The target is a group 2 family glycosyltransferase from Lacticaseibacillus.

Target sequence: MAETPLITVVVPTYNLGHYFDDSLASIQAQTYANYEVYLIDDASTDGTAKRVDAAASDERYHVIHFDTHRGVSVARNYGLDRAKGEFVTFVDGDDQLEPDFLSTIADGIAQGPADVITVGYNWGRWFESARAHGNGWQRVSKRAMFDAVRARGDAIGGYVWNKAFRVALLRENKIRYDESLALAEDLLFTTEAVVASDNFWFNPAVMYQKINRPGSTIHSATGEMRRTEQQVRRHMDELGRGL

Starting nanobody, numbered sequentially along the chain: EVQLLESGGGLVQAGDSLRLSCAASGRTSSIVLMGWFRQAPGKEREFVAAIYRLSGVTYYADSVKGRFTISRDNAKNTVYLQMNSLKPEDTAIYYCAAPSPNDIEIFDENNPKLYWGQGTQVTVSS

Here is the predicted structure of the unmutated complex.
């Protein structure tokens, strides 16, 4: 039953500057101890590579440097392929975790059969002084989970960074990030995971702080990227047929 | 775009209740989250409560938890703030807010832009 399952944390990094320092510190400050981290430097050119190396003294931390910039999906798949944890979570290297992020995930795993664990997040300081109102953990049906993943900006949302996925489920169903996608790779990954899963737990408690920084890739989406996202969303609807 | 119109403010005595309403109009199909902020004289605008349209998940500032209840009527694109056990320190202009559809759709990371209503005054006398 409930014990201390190993959790794999996959952290892609690329030219993150000082944002990486705060992110790393938040991972190191976790109250849960039984985790491993893959810190994957995607050929940074701004000194981030050296910042990543500073973590190597802890044997739980695996530092990898790509020799060329390959993209976030390649980095995430690299860590996923090597994950030894029962569950894996994908944390962006410029965001910050609350101290109980991993312990909350472990508590979610202990609720019962679990395939995907979701926690709450804060984006843009909307909920700086807020607490979720409710009983904490909620069992979520597959249909409700699919709808919430598809909904833009929902409390669950289609994001990977506020979720932990059972590694065996991902591997049995050959679920990986599509390395050819310029946008919406996380949405597709999450949707495929949900369609393959039966057991979903959600705690709206804010455990993940999404950090807004100037010049991030996401706010500069082109018309071609929008068309890619629309194609992914049409595919998601096909995957969700019959739920 | 989205327009937000608050109503229900007024002057009441400590211990009284008020119910605020915020009606959304315009491009409302993309509204995922609605909520309330307040600004007392000489203070910064502060978060009060929020509710997600689809999931119904609610958030409250610690200062109002247990006294205020946020709810929604999705058919009317309206959220309500039931304010019970009002205190003089609840005196403020109450603003309805919703995130910009562009920030939600594209995940604009430069601080989600909020649409704001004009505000409704709540005054709680002792």
């Amino acid at each position: 039953m409930a014990e201390t399952p190993l959790i794999t944390v996959v952290v892609p990094t690329y030219n993150l500057g000082h944002y990486f320092d705060d992110s790393l510190a938040s991972i190191q400050a976790q109250t849960y101890a039984n985790y491993e981290v893959y810190l994957i430097d995607d050929a940074s050119t701004d000194g981030t590579a050296k910042r990543v190396d500073a973590a190597a003294s802890d044997e739980r931390y695996h530092v990898i440097h790509f020799d060329t910039h390959r993209g976030v999906s390649v980095a995430r798949n690299y860590g996923l392929d090597r994950a030894k944890g029962e569950f894996v979570t994908f944390v962006d290297g410029d965001d910050q975790l609350e101290p109980d992020f991993l312990s909350t995930i472990a508590d979610g795993i202990a609720q019962g059969p679990a395939d995907v664990i979701t926690v709450g997040y804060n984006w843009g300081r909307w909920f700086e002084s807020a607490r979720a109102h409710g009983n904490g953990w909620q069992r979520v049906s597959k249909r409700a989970m699919f709808d919430a993943v598809r909904a833009r900006g929902d409390a669950i949302g289609g994001y990977v960074w506020n979720k932990a996925f059972r590694v065996a489920l991902l591997r049995e169903n050959k679920i990986r990030y599509d390395e050819s996608l310029a946008l919406a790779e996380d949405l597709l990954f999450t949707t495929e995971a949900v369609v393959a899963s039966d057991n979903f737990w959600f705690n709206p408690a804010v455990m993940y702080q999404k950090i807004n920084r100037p010049g991030s890739t996401i706010h500069s989406a082109t018309g071609e990227m929008r068309r890619t996202e629309q194609q992914v969303r049409r595919h998601m609807d096909e995957l969700g047929r019959g739920l | 775009e989205v327009q937000l119109l608050e109503s229900g403010g007024g002057l009441v005595q400590a211990g009284d209740s008020l119910r605020l309403s915020c009606a959304a109009s315009g491009r409302t199909s993309s509204i995922v989250l609605m909520g309330w902020f307040r600004q007392a004289p000489g203070k910064e605008r502060e978060f009060v409560a929020a509710i997600y349209r689809l999931s119904g998940v609610t958030y409250y500032a610690d200062s109002v938890k247990g006294r205020f209840t946020i709810s929604r009527d999705n058919a009317k694109n309206t959220v309500y703030l039931q304010m019970n056990s009002l205190k003089p320190e609840d005196t403020a202009i109450y603003y309805c807010a919703a995130p910009s559809p562009n920030d939600i759709e594209i995940f604009d990371e430069n601080n989600p832009k909020l649409y704001w209503g004009q505000g409704t005054q709540v005054t709680v006398s002792s």

All structures and outcomes here come from a structural model and have not been checked by experiment.

## Step 1: S55D/T58R

What does S55D/T58R do to the nanobody's CDR2?

Result: It is predicted to be very harmful, so the starting design remains the template. S55 lies at the edge of the target's D154 and A155, and T58 makes a backbone hydrogen bond with target H133. The variant cannot be placed reliably. An aspartate might repel D154, but either mutation could be responsible.

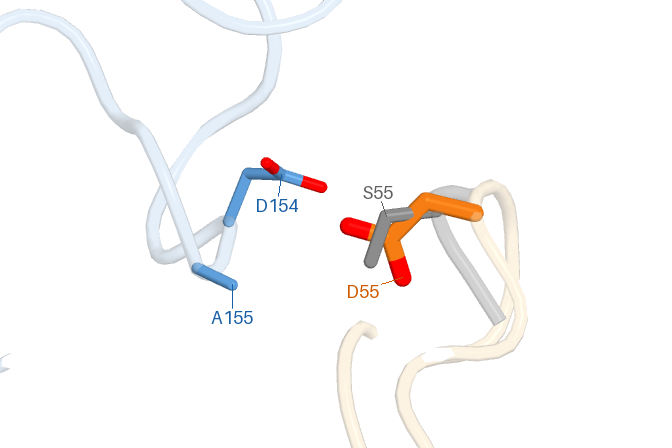
S55D near target D154 and A155, overlaid on the template's pose, with the old side chain gray, the new one orange and target residues blue. Only one of the repeated predictions is pictured each time, with dashes for its possible hydrogen bonds; some don't hold up in repeat predictions, and the text doesn't count them.

## Step 2: Y59I/F107Y

How does Y59I/F107Y, spanning CDR2 and CDR3, compare?

Result: The pair is predicted to be harmless, but is not kept. Y59 rests against target F127, A132 and V206 and hydrogen-bonds to the P204 backbone. Isoleucine cannot make that bond and meets A130 and H133 instead, while Y107 loses the contact F107 had with target W123. The nanobody shifts, and the new arrangement may offset these losses.

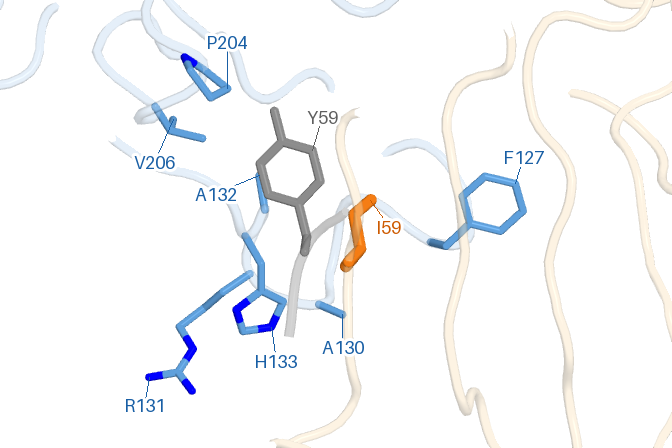
Y59I among target F127, A130, A132, H133, P204 and V206.

## Step 3: L54V/I104G

What follows from shortening two side chains with L54V/I104G?

Result: This is expected to enhance affinity and becomes the template. L54 only grazes the target, whereas V54 settles against its D147 and A151. G104 gives up the isoleucine's contact with target G153, and the nanobody's S55 gains two hydrogen bonds to target D154. Less bulk may let CDR2 seat more closely, though the credit cannot be divided.

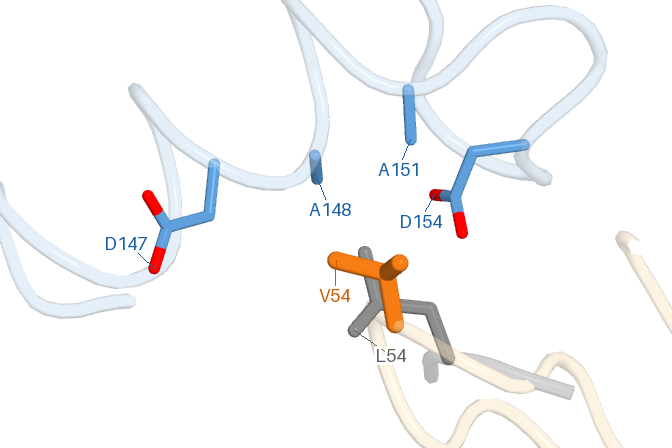
L54V beside target D147, A148, A151 and D154.

## Step 4: V32I/S55K

How does V32I/S55K, in CDR1 and CDR2, fare?

Result: The calculation strongly disfavors it, and the template stands. V32 only brushes target R152, while S55 holds target D154 through two hydrogen bonds. No dependable pose emerges for the variant. Although lysine complements D154 in charge, it may be too long for a spot that suits serine. I32 could also contribute.

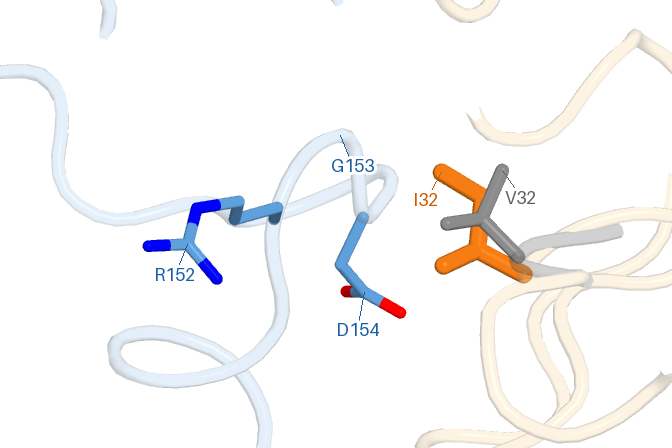
V32I near target R152, G153 and D154, overlaid on the template's pose.

## Step 5: E109Q/L114Y

What happens to CDR3 with E109Q/L114Y?

Result: Predicted affinity is essentially unchanged, and the template stays. Q109 still touches target W123 but lacks the glutamate's hydrogen bonds to Y159 and the G153 backbone. Y114 lies against target W126, as leucine did. Those hydrogen bonds seem dispensable, unless the tyrosine compensates.

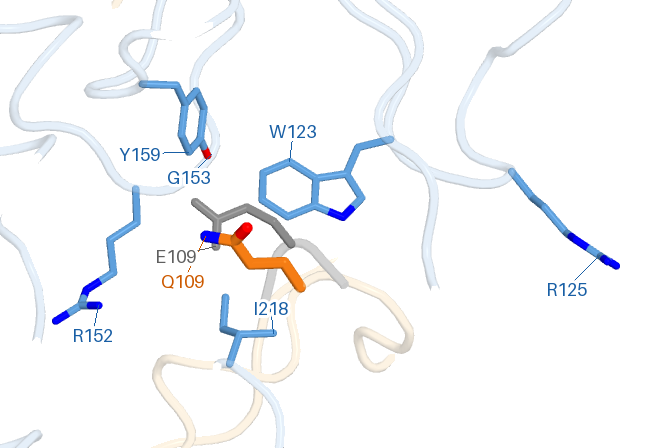
E109Q among target W123, G153 and Y159.

## Step 6: S55N/E109D

What about the polar exchanges S55N/E109D?

Result: They are expected to reduce affinity and are dropped. N55 loses serine's hydrogen bonds to target D154, and the shorter D109 only skims target W123 and I218. The pose moves, taking V54 off target D147 and A151. Since step 5 tolerates losing the hydrogen bonds at 109, position 55 is the likelier cause.

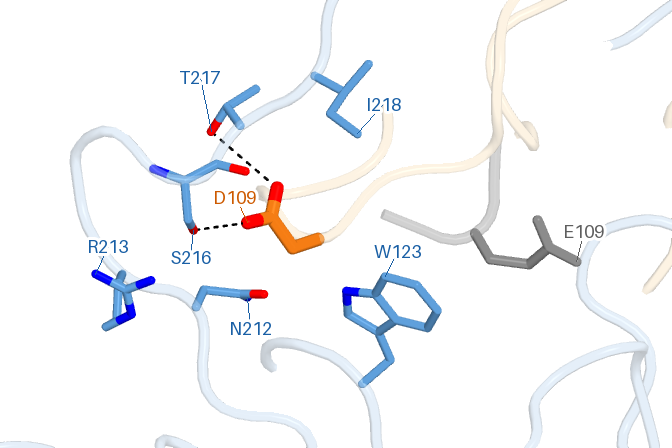
E109D near target W123 and I218, with the old binder overlaid on the new pose.

## Step 7: P99L/I106F

What do the larger hydrophobic residues of P99L/I106F bring to CDR3?

Result: The calculation favors them, making this the new template. L99 keeps proline's contact with target W126. Where I106 only grazed target R152, F106 reaches L183, R226 and E229. The ring plausibly covers the leucine and the nonpolar stems of the charged residues, though L99 may help too.

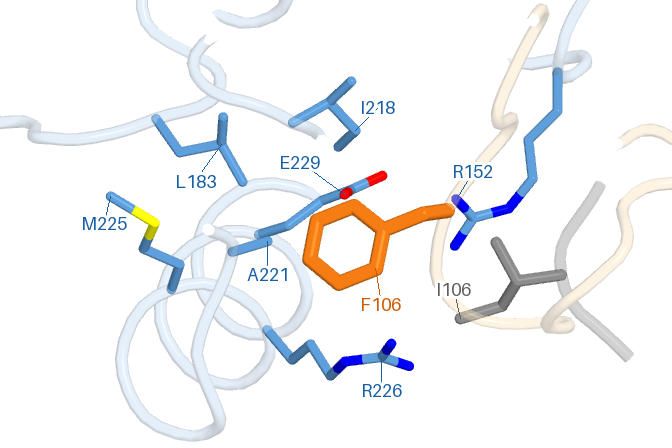
I106F near target R152, L183, R226 and E229, with the old binder overlaid on the new pose.

## Step 8: Y59F/F106L

How does trimming two aromatic residues with Y59F/F106L turn out?

Result: It is predicted to be harmful and is not adopted. F59 stays beside target A132 but has no hydroxyl to bond with the P204 backbone. L106 retains target L183 and E229 but loses R226, and the nanobody's Y52 loses a hydrogen bond to target R125. Any of these losses could matter.

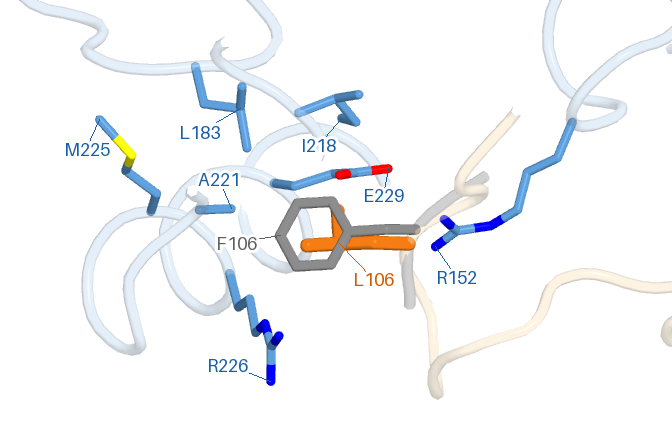
F106L near target L183, R226 and E229.

## Step 9: T58E/D103N

What comes of moving a negative charge from CDR3 to CDR2 with T58E/D103N?

Result: The calculation is indifferent, so the template is retained. Both T58 and E58 make only glancing contact around target H133, and neither residue at 103 engages the target steadily. Such peripheral positions probably have little to gain or lose from these changes.

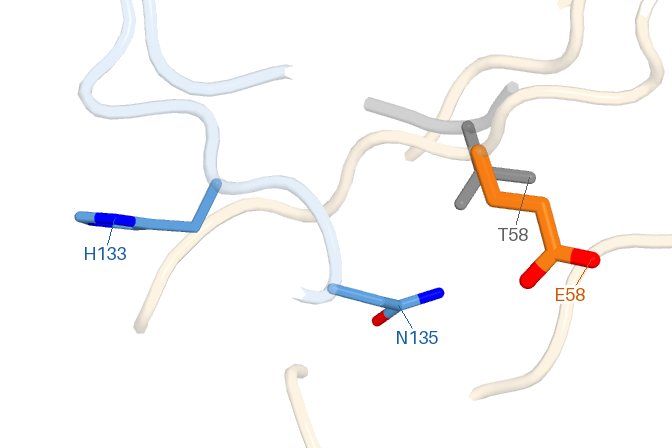
T58E beside target H133 and N135.

## Step 10: P101D/L114I

What is the effect of P101D/L114I in CDR3?

Result: The pair is predicted to be helpful and is carried forward as the template. P101 has no lasting target contact, whereas D101 comes just within reach of target R152, an opposite charge, without a salt bridge. I114 keeps leucine's contact with target W126, which framework F47 now also touches. Charge attraction or a better fit around W126 may contribute, but the contacts do not settle it.

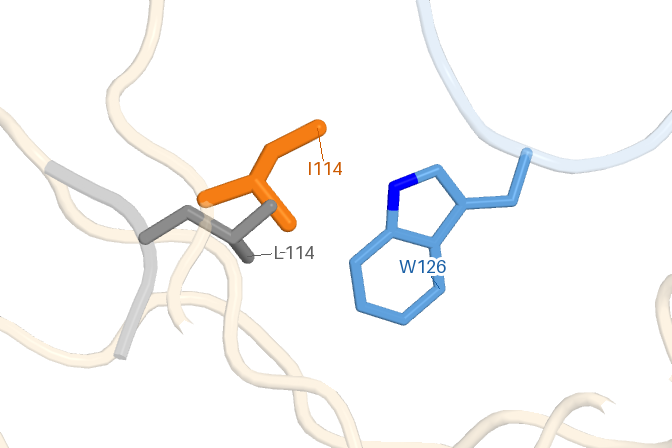
L114I against target W126.

## Step 11: F107L/P112L

What do two leucines in CDR3, F107L/P112L, achieve?

Result: They are predicted to be harmless, with no gain, and are left out. Residue 107 trades target R152 and G153 for L183, A221 and M225. L112 reaches target R125, which proline did not, and E109 forms a salt bridge with that arginine. These gains may be cancelled as F47 leaves target W126 and N110 loses its hydrogen bond to target W123.

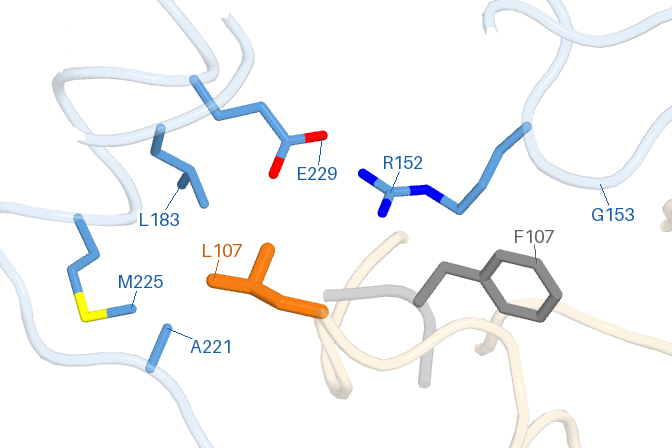
F107L among target R152, G153, L183, A221 and M225.

## Step 12: Y52P/G104Y

What if a tyrosine leaves CDR2 and another enters CDR3, in Y52P/G104Y?

Result: Affinity is expected to fall sharply, so the template holds. Y52 lies against target F127, D154 and A155, while proline only skims the last two. Y104 merely grazes target R226, much as G104 did R152. Y59 also loses its bond to the target's P204 backbone. Removing the ring at 52 probably undermines CDR2, though bulk at 104 may add to the cost.

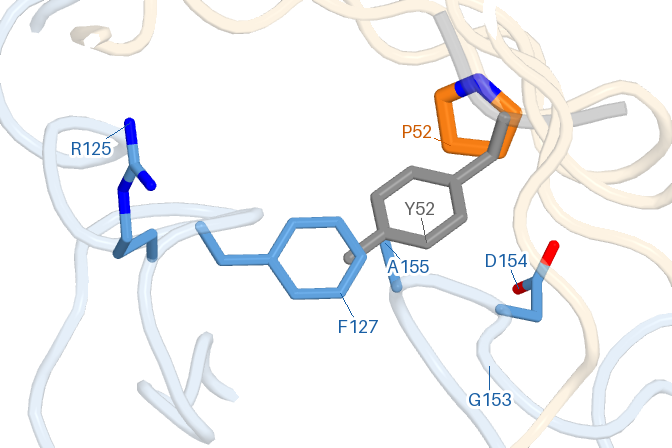
Y52P beside target F127, D154 and A155.

## Step 13: F107L/E109G

How does CDR3 respond to F107L/E109G?

Result: No real change in affinity is expected, and the template continues. L107 has only faint target contact, and G109 gives up the glutamate's close contact with target W123 and hydrogen bond to Y159. Meanwhile, framework Y60 gains a backbone bond with target R131. As in steps 5 and 11, this part of CDR3 appears forgiving.

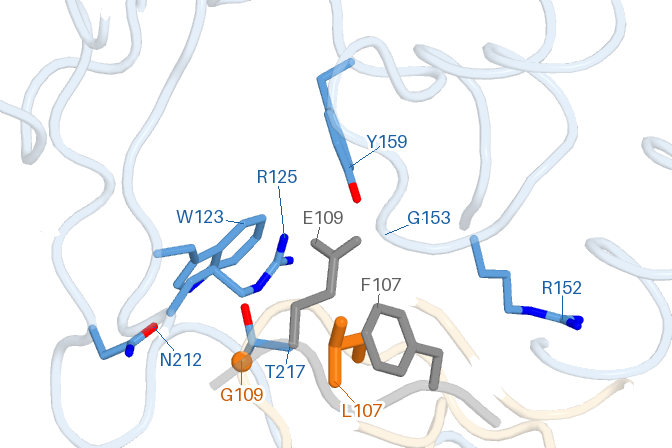
E109G and F107L near target W123, R152, G153 and Y159.

## Step 14: S29F/P112L

What does added hydrophobic bulk from S29F/P112L do?

Result: The calculation neither favors nor disfavors it, and it is not kept. Position 29 in CDR1 has no steady target contact as either residue, and L112 only brushes target R125. Nonpolar surface presumably adds little without a partner to bury it against.

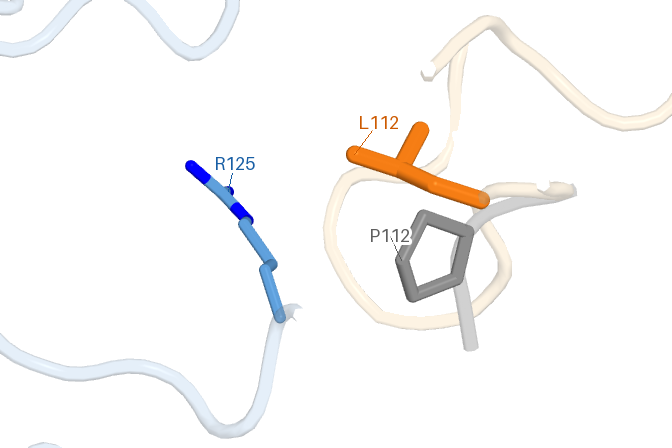
P112L beside target R125.

## Step 15: Y52S/D108E

How does Y52S/D108E compare with the template?

Result: It is strongly disfavored by the calculation and is discarded. S52 hydrogen-bonds to target D154 but loses the ring's contacts with F127 and A155, and E108 loses aspartate's faint contact with target I218. The nanobody shifts, with F47 leaving target W126 and A50 leaving target F127. As in step 12, the ring at 52 seems hard to replace, even with a new hydrogen bond.

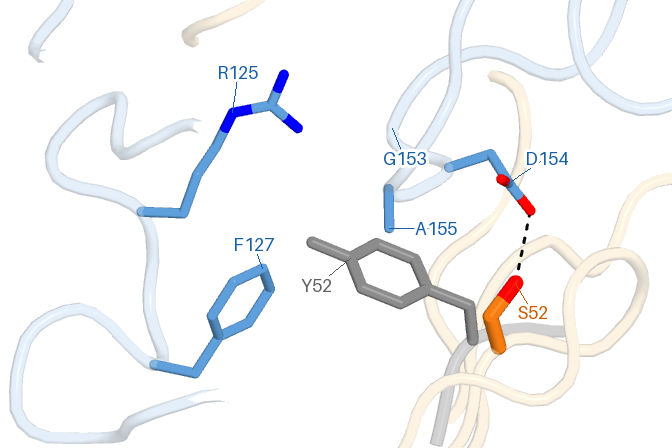
Y52S beside target F127, D154 and A155.

## Step 16: Y52P/Y59P

What happens with two prolines in CDR2, Y52P/Y59P?

Result: The pair is predicted to be severely harmful, leaving the template in place. Both tyrosines lean on target F127, and Y59 also bonds to the target's P204 backbone. The model finds no convincing placement for the variant. Prolines remove both rings and may also distort the CDR2 backbone.

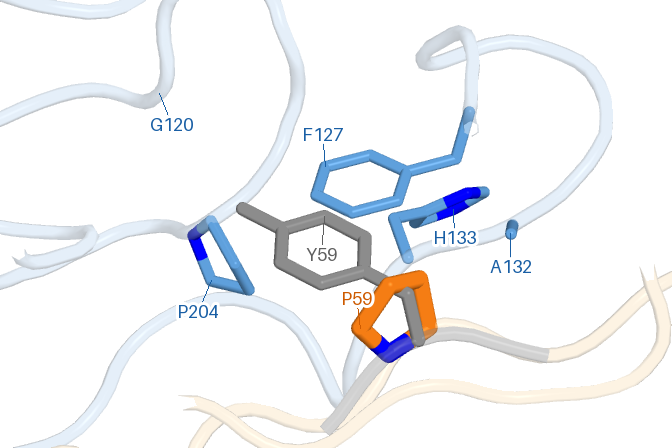
Y59P near target F127, A132 and P204, overlaid on the template's pose.

## Step 17: V54R/Y59L

What does V54R/Y59L do to CDR2?

Result: A large loss of affinity is expected, and the template is unchanged. V54 fits against target D147 and A151, and Y59 against target F127, A132 and P204, but the variant's pose is too uncertain to assign contacts. Arginine may crowd a site suited to valine. Leucine cannot hydrogen-bond to P204, although I59 was tolerated in step 2, so that loss alone may not explain the result.

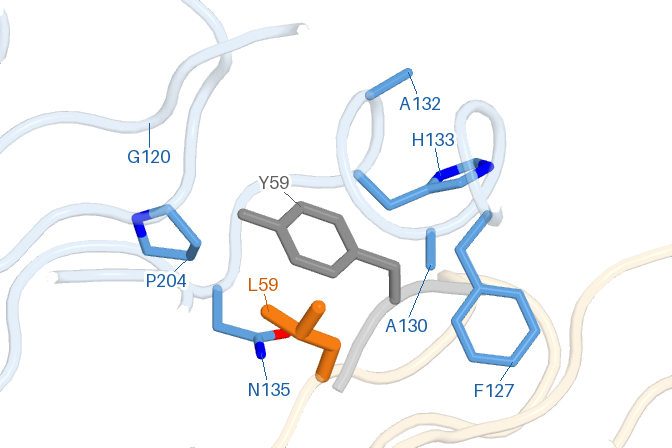
Y59L near target F127, A132 and P204.

## The final design

The best design is the template from step 10, carrying L54V/P99L/P101D/I104G/I106F/L114I. The calculation favors it greatly over the start and models its interface with confidence.

Final sequence: EVQLLESGGGLVQAGDSLRLSCAASGRTSSIVLMGWFRQAPGKEREFVAAIYRVSGVTYYADSVKGRFTISRDNAKNTVYLQMNSLKPEDTAIYYCAALSDNDGEFFDENNPKIYWGQGTQVTVSS

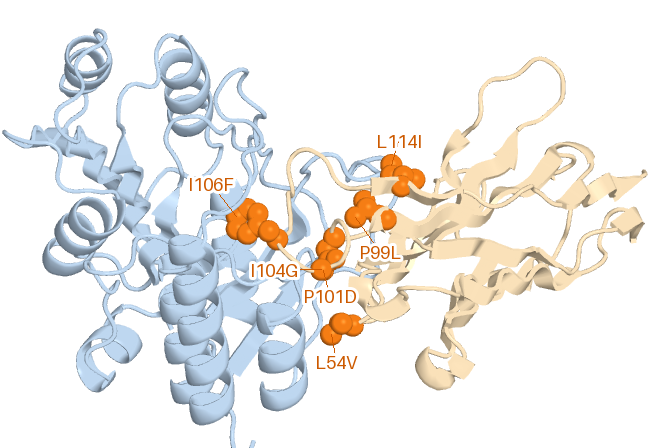
The final complex, with the target pale blue, the nanobody pale orange and side chains that differ from the start shown as orange spheres.

## What the target wants from a binder

The predictions favor a hydrophobic surface around the target's W126 and F127. The nanobody's L33, F37, F47, A50, A97, L99 and I114 surround W126, while F47, A50, Y52 and Y59 meet F127.

CDR2 appears the most demanding region, though every mutation was tried in a pair. The favored residues are an aromatic ring at 52, a compact valine at 54 against target D147 and A151, and serine at 55 to hydrogen-bond with target D154. Tyrosine is the safest choice at 59, where it bonds to the target's P204 backbone.

In CDR3, the calculation favors glycine at 104, aspartate at 101 near target R152, and phenylalanine at 106. That ring's partners vary, from target L183, R226 and E229 in step 7 to A221 in the final model. Positions 29, 103, 107, 109 and 112 tolerate some substitutions without a predicted gain.

The predictions argue against removing the ring at 52, putting arginine at 54, placing larger or charged residues at 55, and introducing prolines at 52 and 59.